The binder, an antibody Fv, covered a surface made of a helix, a pair of strands and neighbouring loops on a putative periplasmic or secreted lipoprotein from Beggiatoa. All structures and outcomes here were computed predictions, never checked by experiment.

Target sequence: MPPVPALSALEVIRKFQRLGWVIRRQTGSHIMMNKVGHPALLVVPNHPEVARGTLRGLIRVAGLTVEEFIKA

Starting antibody: VH: QVQLVQSGAEVKKPGASVKVSCKASGYTDGIYFISWVRQAPGQGIEWMGWIVGDSGSTNYAQKVQGRVTMTTDRSTSTAYMDLRSLRSDDTAVYYCARQAVPDAGDPDSSGFGGVWGQGTTVTVSS VL: DVVMTQSPLSLPVTLGQPASISCRSSQSLLDDDGDTDLNWFQQRPGQSPRRLIYKASNRASGVPDRFSGSGSGTDFTLKISRVEAEDVGFYYCMQDFEEPYTFGGGTKVEIK

Structure prediction before any mutation:
């Protein structure tokens, strides 16, 4: 199982955008994304580094493998 | 180092439209939001909505929903706010404000209002 | 909508003395991650706003350390430890916890 990378909020959001997720709402601390046909809401911490456990949770909620996310 | 330069003052009659521009210069990489706010004479500040600079996704405040359109031109790094069906109570200074999504090299870029334009005075009078 | 209430509306200050501005939100601004989405802005006469404080207590880049923010939940304070002539202007608190983003009514700081 490949390790979850250490990424910034910017890098995480760019990868999800390439996978078809769209920014719908933002606050000072979070960016919310959804995707047509998916029931999930991704809540991305707006931080210079997203904790790996948090990123793993986002990947799981998006219905992806870590490998699919890394390749995006 | 990002600077936002807005278009000049406008005088309009009720029922007209106004389109204010907000040109970014300097560091423009990454994902960023341009918010528009306004400040009526002697009044506080009111948020109107935001646009994502790269994708053009928008979210408008309910008070201006249906009268406002925000757009971007990525080739010129310029955001636009078009407000239609102007009324005298739309008289205000309009500001653009930028929020970048942080990356590892810029921990201070998160949150609303890190960079502001100089303001554009719009006067609506008959 | 989240209502932001500032006090005082007008704050005459003596150069070199401390100043304090209060802001209260109609609901908690604390999110699930422990961040508090409360900002402070300065607007000098004839200028656009400038961010001083984000997430209740973090000083923005280039802001002098005489400015500090504190508070949590619904009650917040901006402090200037030693007021300088360049600090004259309006100060606004602002929440970006939920849309629509809302500002306090402003506090005018002036030298007496």
């Amino acid at each position: 199982m490949p390790p979850v990378p250490a990424l910034s909020a910017l890098e995480v959001i760019r990868k999800f955008q390439r996978l078809g997720w769209v920014i719908r709402r933002q606050t000072g601390s979070h960016i919310m994304m959804n995707k047509v046909g998916h029931p999930a809401l991704l809540v991305v911490p707006n931080h210079p580094e997203v904790a790996r456990g948090t990123l793993r949770g986002l990947i799981r909620v998006a219905g992806l493998t870590v490998e699919e996310f890394i390749k995006a | 180092q990002v600077q936002l330069v807005q278009s000049g003052a406008e005088v309009k009659k009720p029922g007209a439209s106004v389109k204010v521009s907000c040109k970014a210069s300097g560091y423009t990489d990454g994902i960023y939001f341009i918010s528009w706010v306004r400040q009526a004479p002697g009044q506080g500040i009111e948020w109107m909505g935001w646009i994502v600079g790269d994708s053009g996704s928008t979210n408008y405040a309910q008070k201006v929903q249906g009268r406002v359109t925000m757009t971007t031109d990525r080739s010129t790094s310029t955001a636009y706010m078009d407000l239609r069906s102007l009324r005298s109570d739309d008289t205000a200074v309009y500001y653009c404000a930028r929020q970048a999504v942080p990356d590892a090299g810029d921990p201070d870029s998160s949150g609303f209002g890190g960079v502001w334009g100089q303001g554009t005075t719009v006067t609506v009078s008959s | 909508d989240v209502v932001m209430t500032q006090s005082p509306l007008s704050l005459p200050v003596t150069l070199g003395q401390p100043a304090s501005i209060s802001c209260r939100s109609s609901q908690s601004l604390l999110d699930d991650d422990g961040d508090t989405d409360l900002n402070w802005f300065q607007q000098r006469p004839g200028q656009s706003p400038r961010r001083l404080i984000y997430k209740a207590s973090n000083r923005a880049s280039g802001v002098p350390d005489r400015f500090s923010g504190s508070g949590s939940g619904t009650d917040f304070t901006l402090k200037i430890s030693r007021v300088e002539a360049e600090d004259v202007g309006f100060y606004y608190c602002m929440q970006d916890f939920e849309e629509p983003y809302t500002f306090g009514g402003g506090t005018k700081v002036e030298i007496k």

Antibody residues are marked HC (heavy chain) or LC (light chain) and numbered sequentially along each chain. Unmarked residues belong to the target.

## Mutant 1

The first replacement was LC Asp96 to Asn, in CDR-L3, where the backbone hydrogen-bonded to that of Gly28. What it did, basically, was boost predicted binding, and the mutant became the current lead. The bond survived and HC Val101 lost touch with Ile13, so the contacts did not explain the gain.

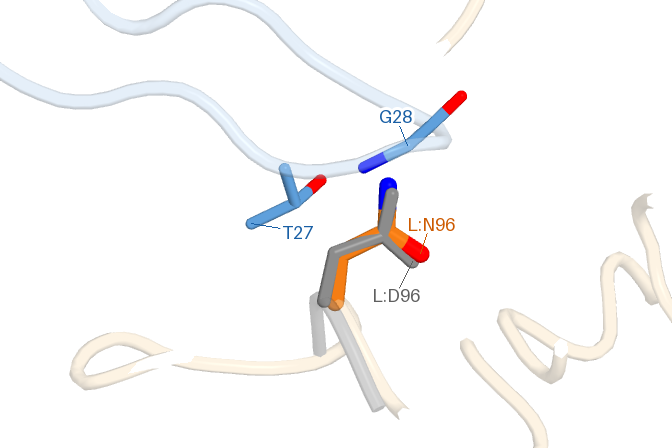
LC Asp96 to Asn near Thr27 and Gly28, with the old side chain gray, the new one orange and target residues blue. Only one of the repeated predictions is pictured each time, with dashes for its possible hydrogen bonds; the text counts only contacts that most of the models share.

## Mutant 2

HC Asp103 to Gly came with LC Asp37 to Gln. The former aspartate, in CDR-H3, packed against Leu10 near Glu11; the latter, in CDR-L1, touched Gly28 and hydrogen-bonded to Ser29. On a quick pass, the pair seemed to help predicted binding, and both entered the current lead.

HC Gly103 only grazed Ser8 and Leu10, and LC Gln37 kept just the Gly28 contact. HC Asp29 gained a backbone hydrogen bond to Arg14, while LC Asp33 switched from His30 to His47. Relief of repulsion with Glu11 may have helped, though neither replacement was tested alone.

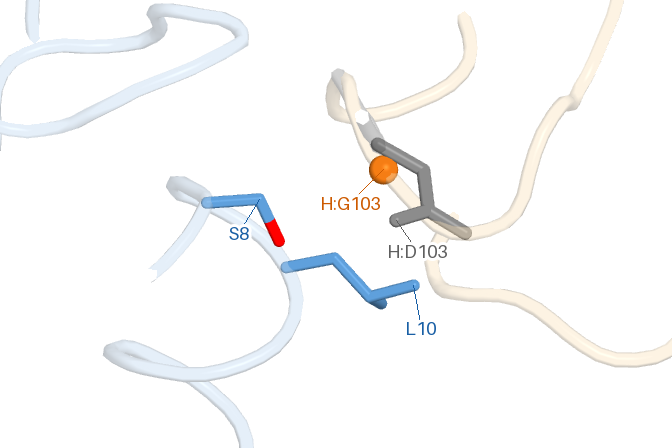
HC Asp103 to Gly beside Ser8 and Leu10.

## Mutant 3

HC Phe33 to Leu was paired with LC Tyr101 to Val. The phenylalanine, in CDR-H1, rested on Ile23, Gln26 and Ile31, and the tyrosine, in CDR-L3, hydrogen-bonded to the backbone and side chain of Gln26. Applied to this binder, the pair was predicted to be highly detrimental to binding. No reliable pose emerged, perhaps because Gln26 lost two aromatic partners at once.

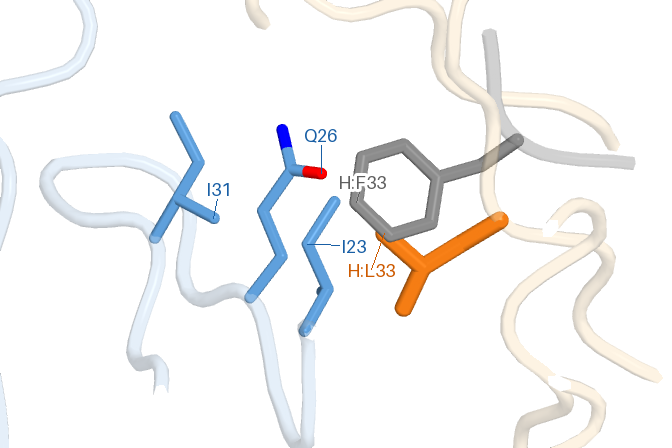
HC Phe33 to Leu with Ile23, Gln26 and Ile31.

## Mutant 4

HC Asp29 to Tyr, in CDR-H1, accompanied LC Asn96 to Gly. The old residues made backbone hydrogen bonds to Arg14 and Gly28, respectively. Together, the replacements gave a severely compromised predicted affinity. HC Tyr29 found no stable contact, and LC Phe97 took over the Gly28 bond. Either change might have disturbed its loop.

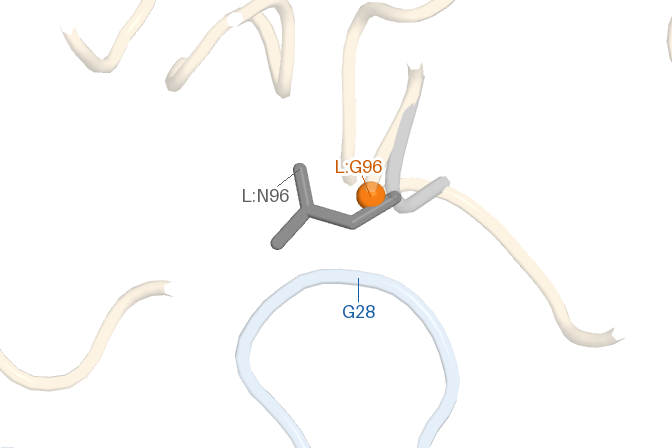
LC Asn96 to Gly next to Gly28.

## Mutant 5

HC Asp29 to Phe changed only the residue whose backbone bonded to Arg14. In effect, it sharply reduced predicted binding, and the complex could not be modelled with confidence. Aspartate may have shaped the loop or complemented the nearby arginine's charge, roles that neither this ring nor the earlier tyrosine would fill.

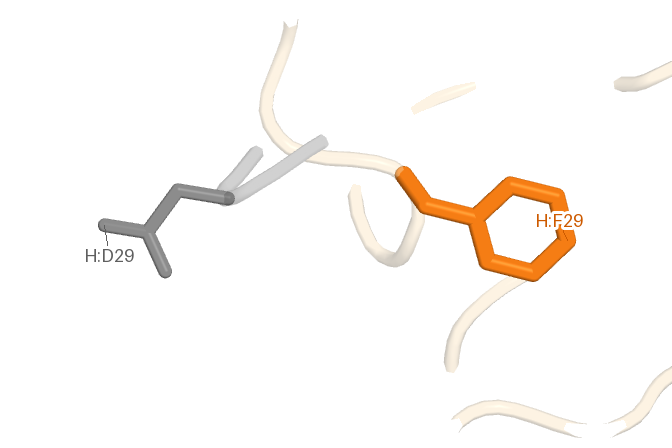
HC Asp29 to Phe laid onto the current lead's pose, with no target residue near enough to draw.

## Mutant 6

This mutant combined HC Asn59 to Gln, HC Pro102 to Phe and LC Asp31 to Ala. The asparagine, in CDR-H2, grazed Arg24, and the aspartate hydrogen-bonded to Ser29. The proline, in CDR-H3, made a backbone bond with Leu10 and lay against Asn46, His47 and Pro48. At a glance, the trio seemed to hurt modelled binding badly.

HC Phe102 kept those contacts and added a backbone bond to Asn46, while HC Gln59 brushed Arg25. However, LC Ala31 could not bond to Ser29, and LC Glu99 and LC Tyr101 each lost a bond to Gln26. These polar losses plausibly outweighed the gain.

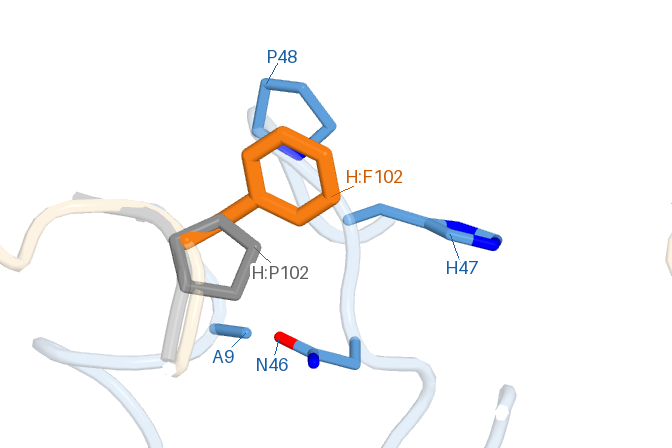
HC Pro102 to Phe among Ala9, Asn46, His47 and Pro48.

## Mutant 7

The replacements were HC Phe33 to Asn, HC Ser57 to Thr and LC Glu99 to Lys. The ring contacted Ile23, Gln26 and Ile31, the serine skimmed Val22 and Ile23, and the glutamate bonded to the Gln26 backbone. The set was predicted to be very damaging to binding. No dependable pose was found. Lost hydrophobic packing and a positive charge near Arg25 were both possible causes.

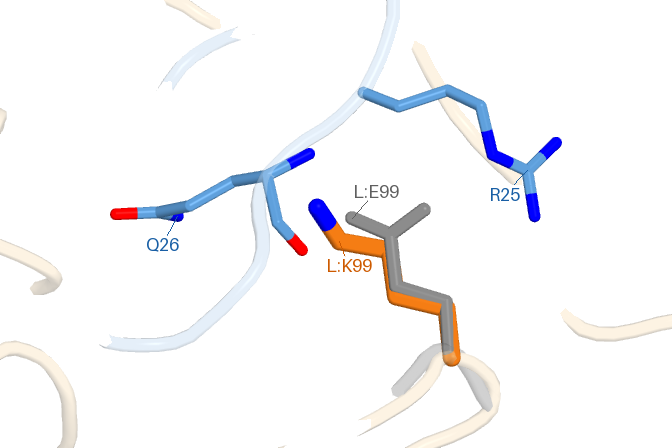
LC Glu99 to Lys laid onto the current lead's pose, near Arg25 and Gln26.

## Mutant 8

LC Asp33 to His altered a CDR-L1 residue that hydrogen-bonded to His47. Introduced into the binder, it gave a predicted affinity that was essentially conserved, and the current lead stood. The histidine bonded to His30 and leaned on His47, apparently an even trade.

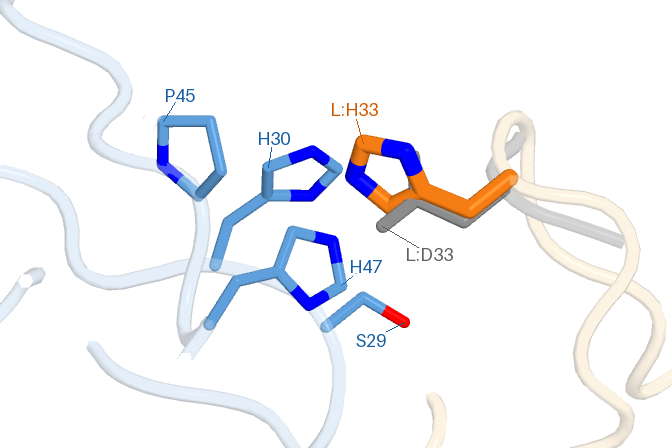
LC Asp33 to His with Ser29, His30, Pro45 and His47.

## Mutant 9

LC Phe97 to His changed a CDR-L3 residue in faint contact with Thr27. It basically left predicted binding as it was and was not kept. Histidine only brushed Thr27 and Gly28, suggesting that neither ring contributed much.

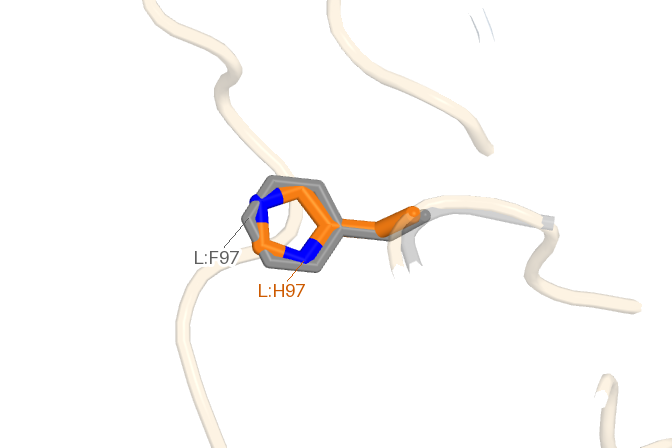
LC Phe97 to His, with no target residue close enough to show.

## Mutant 10

HC Asn59 to Arg was combined with LC Asn96 to Phe. The first asparagine grazed Arg24, and the second held the backbone bond to Gly28. A first look at the prediction suggested that the pair hurt binding greatly.

HC Arg59 packed against Arg25, bringing like charges together. LC Phe96 kept its bond and pressed on Gln26, which lost a bond to LC Tyr101. Repulsion or crowding may have outweighed a new bond from HC Ser57 to the Ile23 backbone.

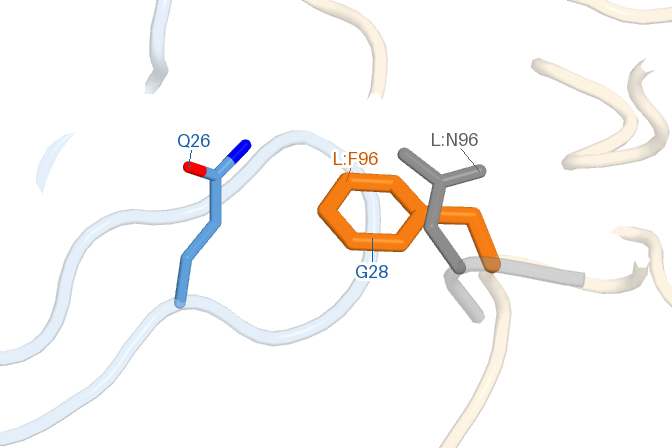
LC Asn96 to Phe beside Gln26 and Gly28.

## Mutant 11

HC Asp29 to Trp joined HC Ser57 to Leu and HC Asn59 to Asp. The first site bonded to Arg14 through its backbone; the others lightly touched the strand from Val22 to Arg24. In this binder, the combination was predicted to be strongly detrimental to binding. It yielded no trustworthy pose. Given mutant 5, the aromatic at HC 29 might have been enough, so little could be learned about the other two.

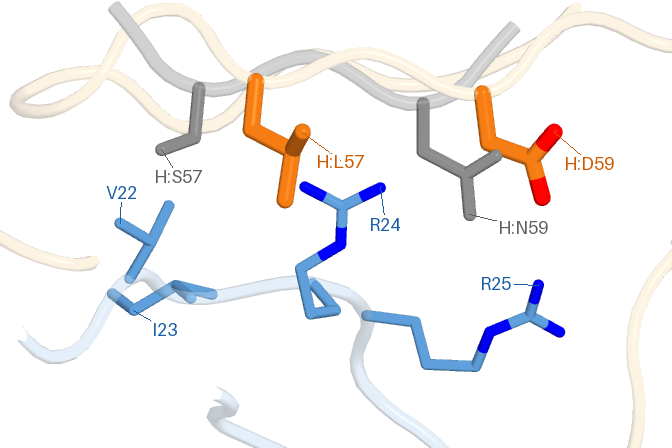
HC Ser57 to Leu and HC Asn59 to Asp along Val22, Ile23, Arg24 and Arg25.

## Mutant 12

HC Val52 to Ile enlarged a CDR-H2 side chain resting on Ile23. Once introduced, it gave a compromised predicted affinity and was not kept. Isoleucine still touched only Ile23, and the contacts offered no explanation.

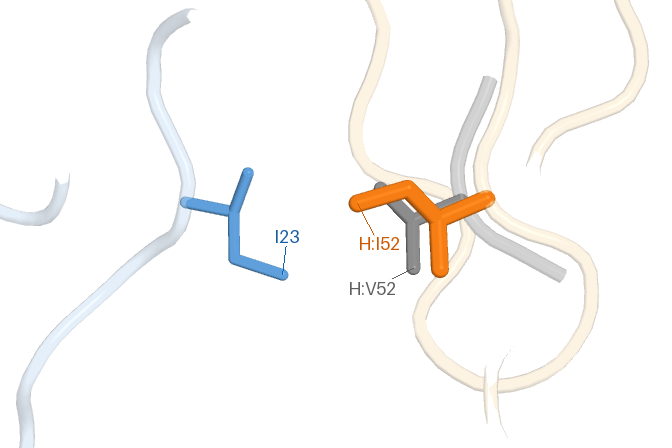
HC Val52 to Ile against Ile23.

## Mutant 13

This mutant carried HC Gly30 to Ile, LC Asn96 to Asp and LC Tyr101 to Val. The glycine skimmed Leu10 and Arg14, the asparagine's backbone bonded to Gly28, and the tyrosine bonded twice to Gln26. What the three did was reduce predicted binding steeply.

LC Asp96 kept the backbone bond, but LC Val101 made no lasting contact, HC Ile30 merely grazed Arg14, and HC Phe33 lost Ile31. Losing the tyrosine's bonds probably mattered, as may have undoing the first replacement.

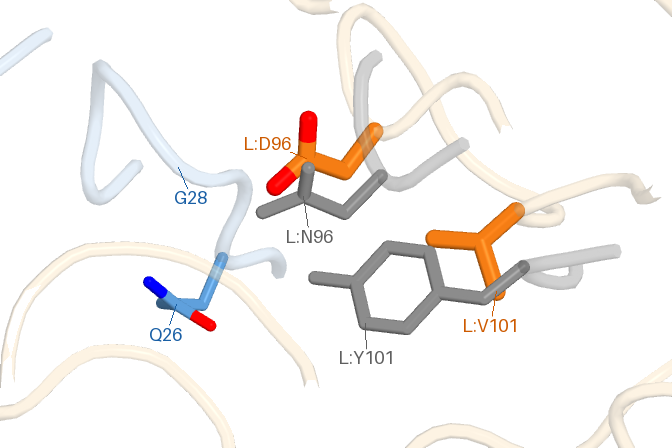
LC Asn96 to Asp and LC Tyr101 to Val near Gln26 and Gly28.

## Mutant 14

HC Val52 to Ile was tried with HC Ala104 to Ser and LC Pro100 to Ser. The valine lay on Ile23, the alanine brushed Leu10, and the proline had no consistent target contact. On a quick pass, the trio seemed to help predicted binding, and all three entered the current lead.

HC Ile52 now spanned Ile23 to Gln26. HC Asp54 bonded to Gln17, HC Ser55 bonded to the Ile23 backbone, and HC Ile31 reached Ile23. Meanwhile HC Phe33 lost Ile23, HC Trp50 lost Arg24, and HC Gln99 lost its Gln26 bond. Neither new serine gained contacts. Since isoleucine alone had fared worse, one or both serines may have let the loops settle differently.

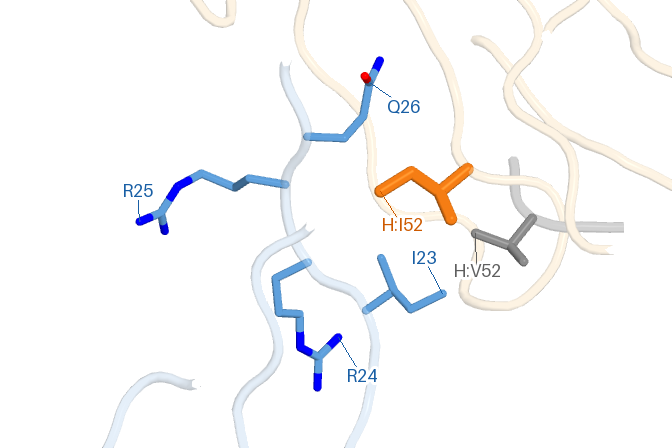
HC Val52 to Ile across Ile23, Arg24, Arg25 and Gln26.

## Mutant 15

HC Phe33 to Tyr added a hydroxyl to the ring lying on Gln26 and Ile31. Applied to this binder, it was predicted to be neutral for binding and was not adopted. Tyrosine lost Ile31 but kept Gln26, which may have been the more important contact.

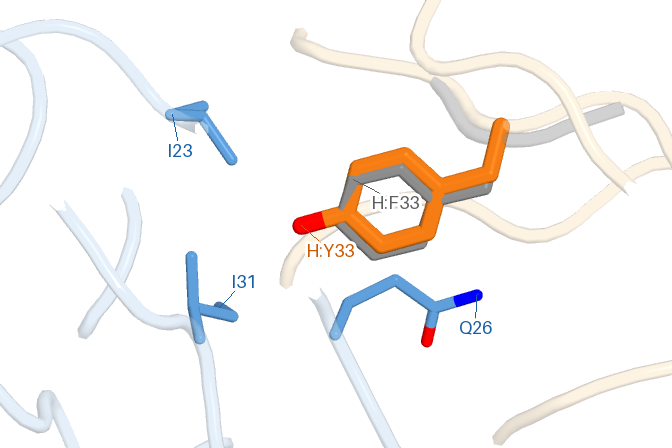
HC Phe33 to Tyr with Ile23, Gln26 and Ile31.

## What the target wanted

Mutant 14 was the best overall, with a confidently modelled interface and predicted binding far better than at the start. It carried HC Ile52, HC Gly103, HC Ser104, LC Gln37, LC Asn96 and LC Ser100.

Final antibody: VH: QVQLVQSGAEVKKPGASVKVSCKASGYTDGIYFISWVRQAPGQGIEWMGWIIGDSGSTNYAQKVQGRVTMTTDRSTSTAYMDLRSLRSDDTAVYYCARQAVPGSGDPDSSGFGGVWGQGTTVTVSS VL: DVVMTQSPLSLPVTLGQPASISCRSSQSLLDDDGDTQLNWFQQRPGQSPRRLIYKASNRASGVPDRFSGSGSGTDFTLKISRVEAEDVGFYYCMQNFEESYTFGGGTKVEIK

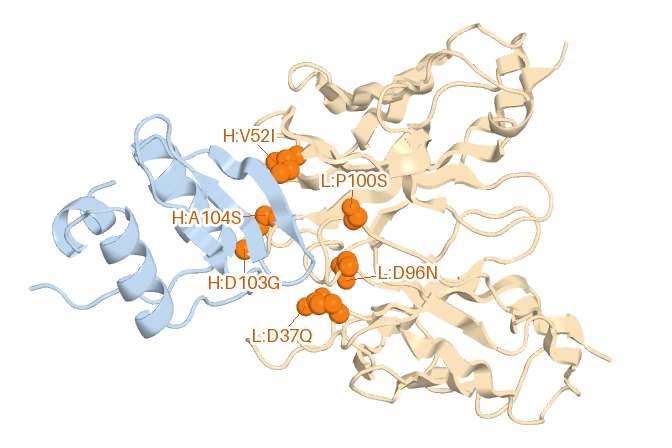
The final complex, with the target pale blue, the binder pale orange and side chains differing from the start as orange spheres.

The predictions favored hydrophobic cover for the helix and strands, supplied by HC Ile31, HC Trp50, HC Ile52 and HC Val101, with HC Pro102 against the Asn46 to Pro48 loop. Around Gln26 they favored a ring at HC 33 and a hydrogen-bonding tyrosine at LC 101. Polar partners completed the interface: HC Asp29 for Arg14, HC Asp54 for Gln17, HC Ser55 and HC Ser57 for the Ile23 backbone, LC Asn96 for Gly28, LC Asp31 and LC Gln37 for Ser29, and LC Asp33 for His47. LC Glu99 formed a salt bridge with Arg25.

The clearest thing to avoid was an aromatic at HC 29. On evidence from combined replacements only, the predictions also disfavored positive charge near Arg25, negative charge near Glu11, and loss of the rings around Gln26. Isoleucine at HC 52 was favored only alongside the two new serines.